Q: A tryptophan ends the target's chain, beside the binding site. What is this target, and what binds it in these designs?

A: It is a SWIM-type domain-containing protein from Micromonosporaceae, possibly just one domain, paired with a 63-residue minibinder. All structures and binding verdicts here are computed, not measured.

Q: These are the starting sequences.

Target: MTWWSKRWPRALEALGLSYPDNRLVRARALIRGGAVDDLLVSPGEITAWVDYPRKTFGVSLRVPVLDEAAWAAESGRIAARVGSLAALLDDRLPEDMLSLFPGEGELAVECPCGRGLCVHVVVVHLAFADLFEEDPFLLPLLRGRGREELLAGVRAAMPPVPEAGPPVGVAVGDVDVAGFFDGDREGLSAW

Binder: MARLYAFREDNFLVFIVEAESEEEVDRIVDELIERAKDRGELYLTRYKEGGREVAVLIVRLRQ

The predicted pose of the binder on its target:
């Protein structure tokens, strides 16, 4: 299980769920049994239908969408660390993006059953975690940016290629690339 | 004219290629990939900036 999928359930504890809790056991059984339909992640909202025990309930989980300044800051942090960009290109969530997880008071839950932190809400929260394990871009999407928009912002935050230096035209072979790969040329960034 | 910027960060080598056309970027990237393919995992992204084509090739060096 990925670190981001493990991290997501902490929001249930902030809403008052403590261990052990029968709602967790029941929710996992309901997910395995196919009680969740049409789980949809969109900016600011996770929605799904939960069929239990005798009715279908439309559940909503909401979080604030990040504004442009917050996304610019996030993009800048990712662009500043090559390992973070590499993680995104490898379809993994970099730890830099911990800030996207809902903070205290950010996760609002709604179910027409009227019980507050009901089993239906727990079902949708855990069903999202299962999808999120396989698609880390669901969290950026929930906070306002799909994969393409996220990557575009990160690329725009990258430093420009320096104007000084020899043209590279036909001659990648004229550059001591082998020295880079051996790791004894950390100063070659001056190319 | 094409430009190549290269640097190392931790166990990553980064090549940034900028040129006027996709064909020129692709040619340079293909040559870099040939030299790098046995050194580690490769990640590639491409975009346009200021009317120029850009590629970023990242090499995660094997431990």
């Amino acid at each position: 299980m990925t670190w981001w999928s493990k991290r997501w359930p902490r929001a249930l504890e902030a809403l008052g769920l403590s261990y052990p809790d029968n709602r967790l056991v029941r929710a996992r059984a309901l997910i395995r049994g196919g009680a969740v339909d049409d789980l949809l992640v969109s900016p600011g909202e996770i929605t799904a239908w939960v069929d239990y025990p005798r009715k279908t309930f439309g559940v909503s989980l909401r979080v604030p969408v990040l504004d442009e300044a917050a996304w610019a800051a996030e993009s800048g942090r990712i662009a500043a660390r090559v390992g973070s960009l590499a993680a995104l290109l490898d379809d993994r969530l970099p730890e830099d993006m911990l800030s996207l997880f809902p903070g205290e008071g950010e996760l609002a839950v709604e179910c027409p059953c009227g019980r507050g932190l009901c089993v239906h809400v727990v079902v949708v929260h855990l069903a999202f975690a299962d999808l999120f394990e396989e698609d880390p871009f669901l969290l950026p999407l929930l906070r306002g940016r799909g994969r393409e928009e996220l990557l575009a912002g990160v690329r725009a935050a990258m430093p420009p290629v320096p104007e000084a230096g020899p043209p590279v035209g036909v001659a990648v072979g004229d550059v001591d690339v082998a020295g880079f790969f051996d790791g004894d040329r950390e100063g070659l960034s001056a190319w | 004219m094409a430009r190549l910027y290269a640097f190392r960060e931790d166990n990553f080598l980064v090549f940034i290629v900028e040129a006027e056309s996709e064909e020129e970027v692709d040619r340079i990237v293909d040559e870099l990939i040939e030299r790098a393919k046995d050194r580690g995992e490769l990640y590639l992204t491409r975009y346009k900036e200021g009317g120029r084509e850009v590629a970023v090739l990242i090499v995660r060096l094997r431990q």

How do they meet?

A: Four binder strands and a helix contact the target's helix around V82, its R155, and its tail through F180 to W191. Below, residues numbered 80 or higher are the target's and the rest are the binder's. The parent is the best design so far.

Q: What comes of L to M at position 44 and T to Q at position 45?

A: The design ranks far worse. In the parent's third strand, L44 grazes target L89, while T45 rests on L89 and hydrogen-bonds to R155. Longer glutamine may not suit that spacing, but with no reliable model of the complex, neither replacement can be singled out.

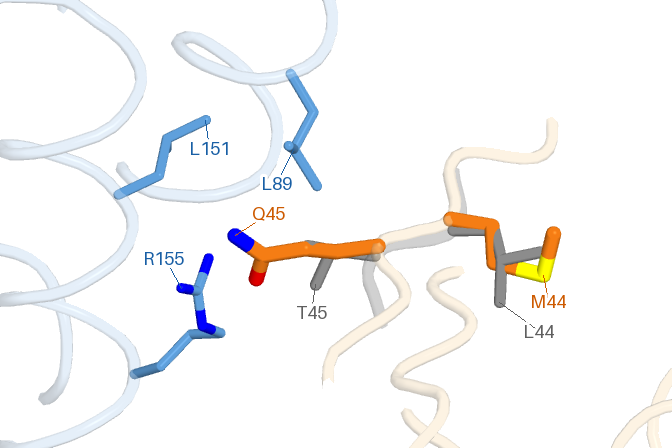
T to Q at position 45 and L to M at position 44 near target L89 and R155, with old side chains gray, new ones orange and target residues blue. In every panel, a dashed line is a polar contact in that particular model; the text follows the consensus of the predictions, so the two can differ.

Q: And L to M at position 42 with Y to L at position 47, on the same strand?

A: Binding is predicted to suffer greatly. L42 has no steady contact, but Y47 lies against target R155. Leucine may miss the flat face a ring offers arginine, though the new arrangement is too uncertain to tell.

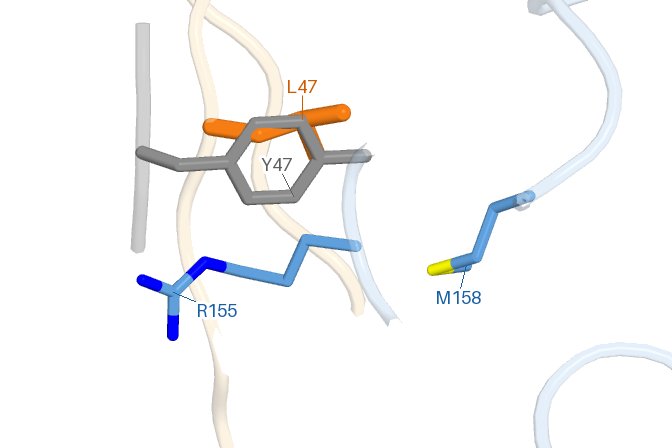
Y to L at position 47, with target R155 and M158.

Q: How about R to F at position 8, R to E at 39, Y to L at 43 and L to F at 61?

A: This is a poorer predicted binder. F8 gains packing on target R185 and L188, L43 keeps tyrosine's partners, and position 61 stays marginal. On the helix, E39 loses arginine's contacts with F181 and its salt bridge to D182. Putting an acid near that aspartate may contribute.

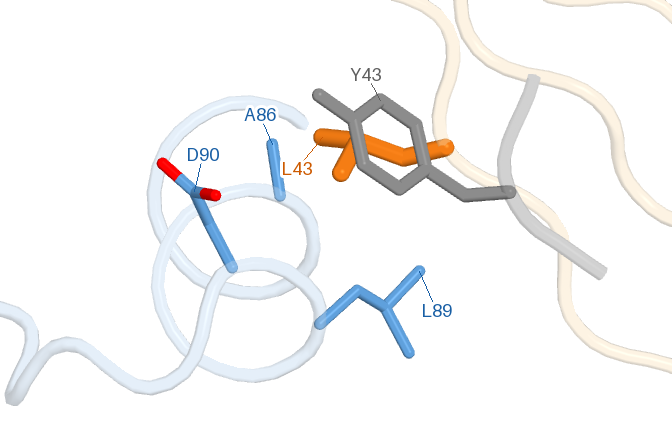
Y to L at position 43, with target A86, L89 and D90.

Q: What of F to W at position 12 and V to A at position 14?

A: The pair is predicted to be strongly deleterious. Both second-strand residues touch target V82 in the parent, and F12 also covers G83 and A86. Tryptophan could be too bulky there, or alanine too small; no dependable structure emerges to decide.

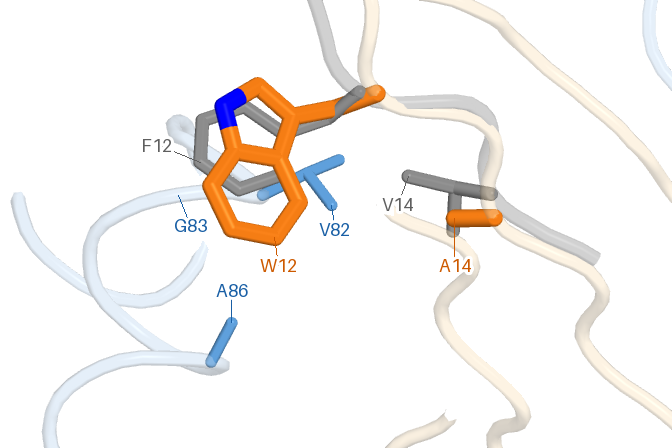
F to W at position 12 and V to A at position 14, with target V82, G83 and A86.

Q: Suppose the replacements are R to Y at position 8 and F to Q at position 12?

A: That ranks far worse, with the binder's placement unresolved. R8, on the first strand, only brushes the target's tail, so the likelier cost is trading F12's ring for a polar amide against a nonpolar patch.

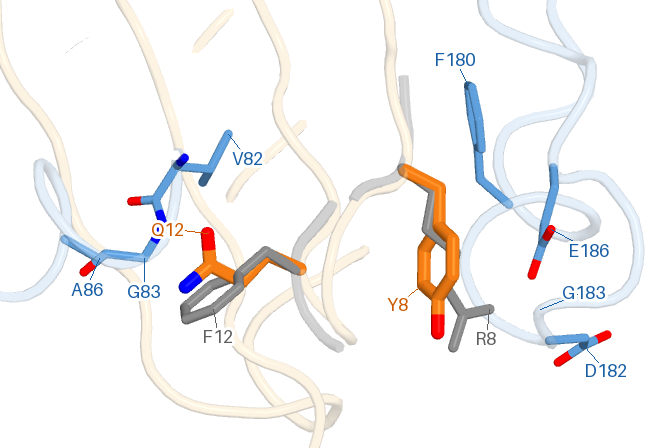
R to Y at position 8 and F to Q at position 12, overlaid on the parent's pose, with target V82, A86 and F180.

Q: And R to Y at position 8 with R to F at position 39?

A: The predicted effect is neutral, so the parent stays. Y8 finds no steady partner, and F39 keeps packing on target F181 but gives up the salt bridge. The binder shifts, adding helix contacts with V175 and V177 that may compensate. Y8 seems tolerable, pointing to Q12 in the previous design.

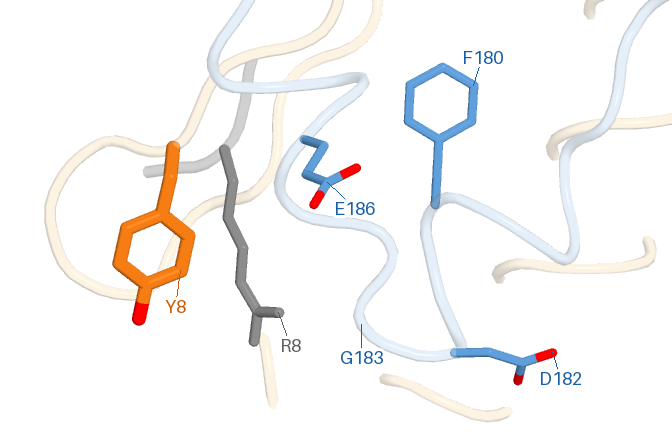
R to Y at position 8, with target F180, D182 and E186.

Q: What follows from L to M at position 4 and E to Q at position 49?

A: They are predicted to improve binding, and this becomes the parent. On the first strand, L4 touches target W191; flexible M4 instead reaches V175 and A190, and its backbone hydrogen-bonds to A190's. Q49 only skims R155 and M158, so methionine is the more plausible contributor.

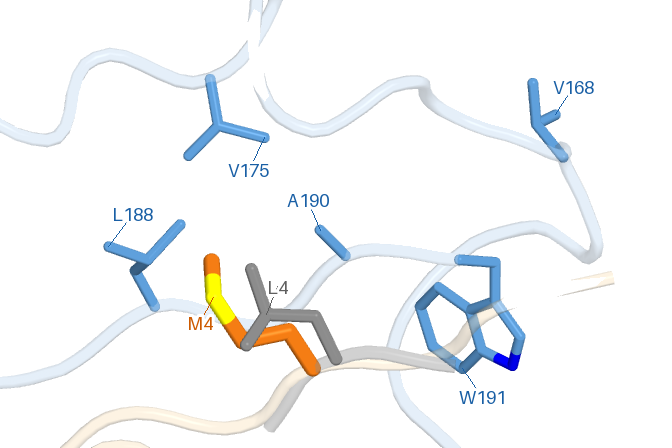
L to M at position 4, with target V175, A190 and W191.

Q: What about A to G at position 6, A to D at 36, Y to R at 43 and Y to W at 47?

A: Predicted binding is badly impaired. G6 loses packing on target F180 and a backbone hydrogen bond to L188, and D36 loses F181. R43 gains a salt bridge to D90 and W47 adds M158, but the binder moves, and F15 and R39 also leave F181. A charge beside that hydrophobic ring is one possible cause.

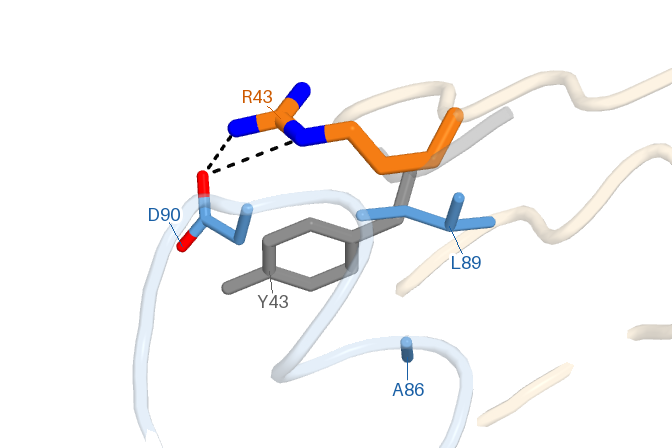
Y to R at position 43, with target A86, L89 and D90.

Q: And E to Q at position 9, L to F at 13, E to R at 18 and L to R at 32?

A: The design ranks much worse. Q9 adds a hydrogen bond to target A80's backbone, F13 adds V175, and R18 pairs with E163 as R3 lets go. On the shifted helix, R32 and R35 lose V177. Charged arginine may be a poor substitute for leucine there, but four replacements blur the cause.

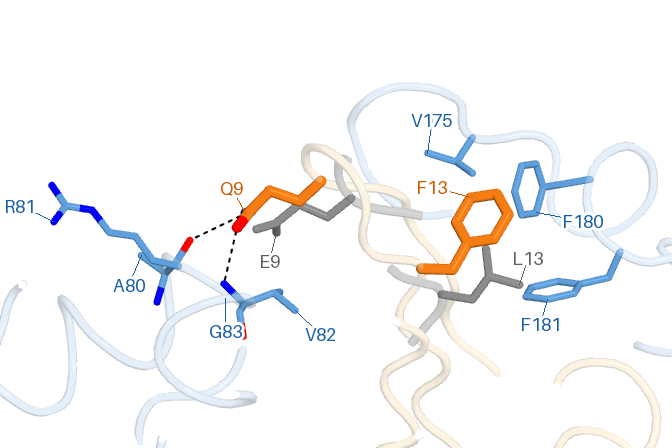
E to Q at position 9 and L to F at position 13, with target A80, V82, V175 and F180.

Q: How does A to G at position 6 fare with R to H at 8, Y to W at 43 and R to K at 46?

A: It ranks about level, and nothing carries forward. G6 again loses its contacts, while H8 and K46 remain peripheral. W43 keeps tyrosine's packing and hydrogen-bonds to target D90, perhaps offsetting the loss. Glycine alone probably does not explain the earlier drop.

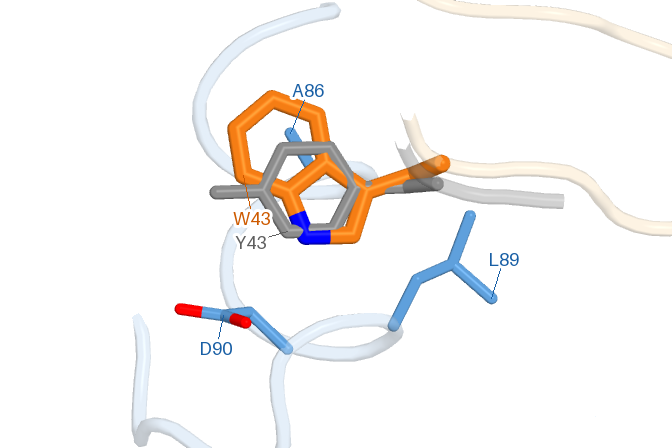
Y to W at position 43, with target A86, L89 and D90.

Q: What of F to Y at position 12 with V to A at position 14?

A: This is a better predicted binder and the new parent. Y12 still covers target V82, G83 and A86, and A14 still touches V82. Elsewhere, R8, E9 and E18 gain contacts with F180, R81 and V161. Since alanine is accepted here, tryptophan's bulk looks the likelier problem in the earlier pairing.

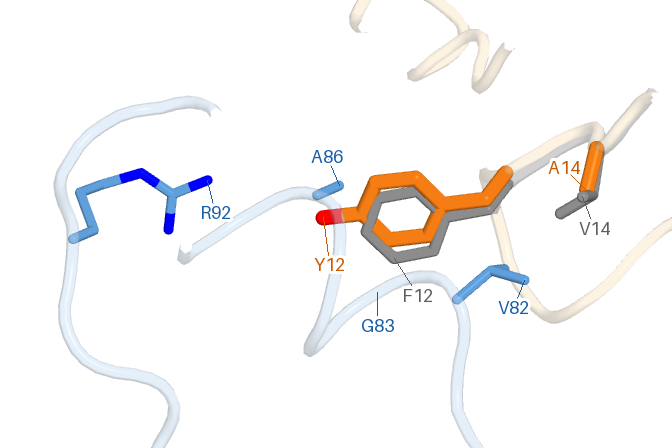
F to Y at position 12 and V to A at position 14, with target V82, G83 and A86.

Q: And F to K at position 7, I to F at 16, R to Y at 35 and R to L at 39?

A: Together they are predicted to be beneficial, and all four carry forward. K7 and F16 retain target V82 and V161. Y35 extends from V177 to A178 and F181, a nonpolar surface suited to a ring, while L39 drops the salt bridge and only grazes F181. The binder resettles: M4 exchanges A190 for F180, and R8 and L13 meet W191. Y35 may help, but it is not isolated.

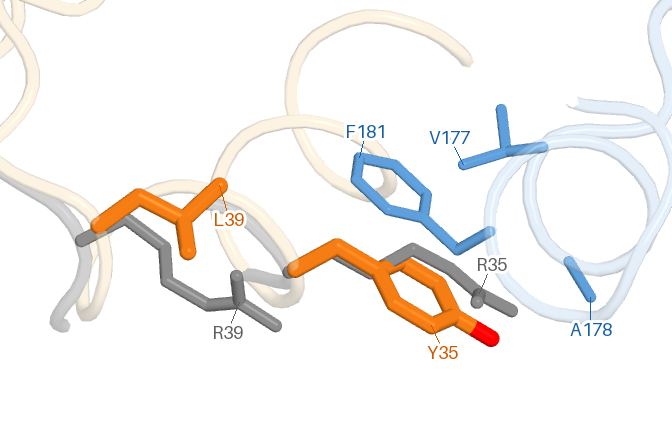
R to Y at position 35 and R to L at position 39, with the old binder overlaid on the new pose beside target V177, A178 and F181.

Q: What happens with Y to F at position 12, F to D at 16, Y to H at 47 and I to T at 58?

A: The design is a far poorer predicted binder, with no trustworthy placement. F12 is compatible with earlier parents, so suspicion falls on the others. They put more polar groups where F16 meets target V161, Y47 meets R155 and M158, and fourth-strand I58 meets V82, L85 and A86.

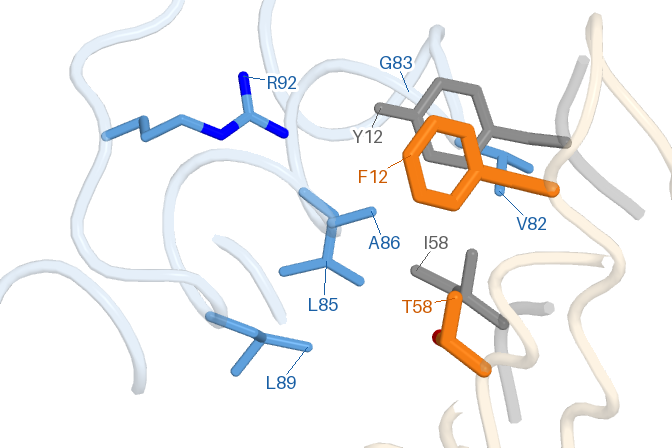
Y to F at position 12 and I to T at position 58, with target V82, L85 and A86.

Q: And A to V at position 6 with L to H at position 39?

A: Predicted binding hardly changes, so the parent stands. Larger V6 adds target L188, and H39 settles on F181. As the binder shifts, though, R8 and L13 leave W191, so gains and losses may cancel.

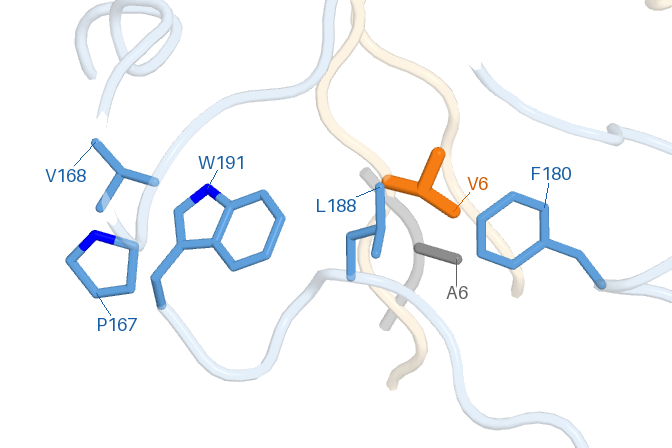
A to V at position 6, with target F180, L188 and W191.

Q: How about R to P at position 8 and F to Y at position 16?

A: These are predicted to be neutral and are not kept. P8 touches target W191 as arginine does, and Y16 adds M158 to V161 with no evident benefit.

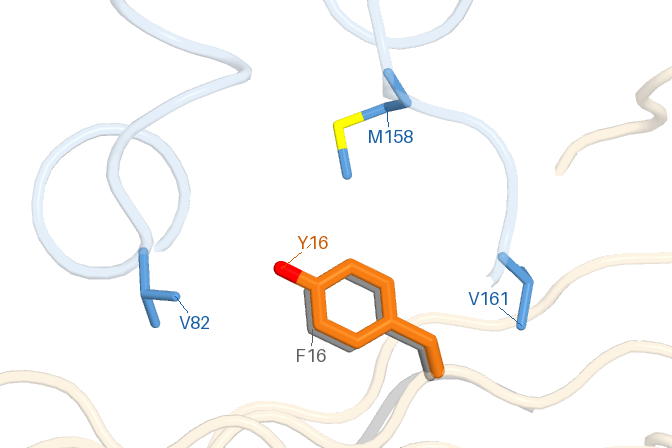
F to Y at position 16, with target M158 and V161.

Q: Which design is best overall?

A: The one carrying M4, K7, Y12, A14, F16, Y35, L39 and Q49. It ranks far better than the start, with a confidently predicted interface.

Final binder: MARMYAKREDNYLAFFVEAESEEEVDRIVDELIEYAKDLGELYLTRYKQGGREVAVLIVRLRQ

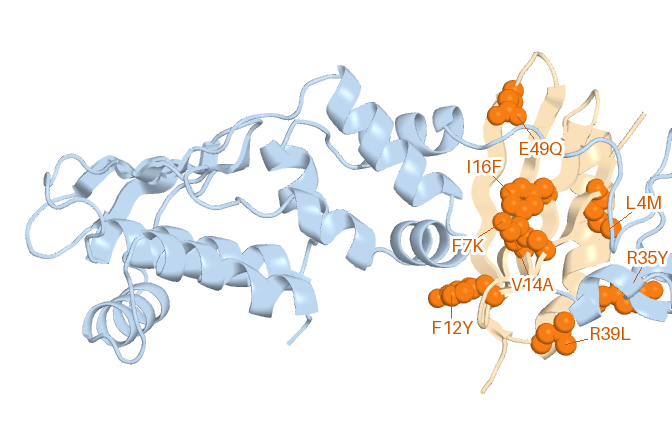
The final complex, with the target pale blue, the binder pale orange and changed side chains as orange spheres.

Q: What does this target want from a binder?

A: The predictions favor broad nonpolar coverage, though grouped replacements make each preference an inference. Against the target's V82 helix, they favor tyrosine or phenylalanine at 12, alanine at 14 alongside Y12, hydrophobic I58 and an aromatic at 43. T45 and Y47 are worth keeping beside R155, as is a ring at 16 on V161. Along the tail from V175 to W191, they favor M4, L13, F15, L32 and Y35. Positions 8 and 39 are fairly permissive, and the salt bridge to D182 appears dispensable.

They argue against tryptophan or glutamine at 12, acids at 16, 36 or 39, arginine at 32 and threonine at 58. New salt bridges do not appear to make up for lost hydrophobic packing.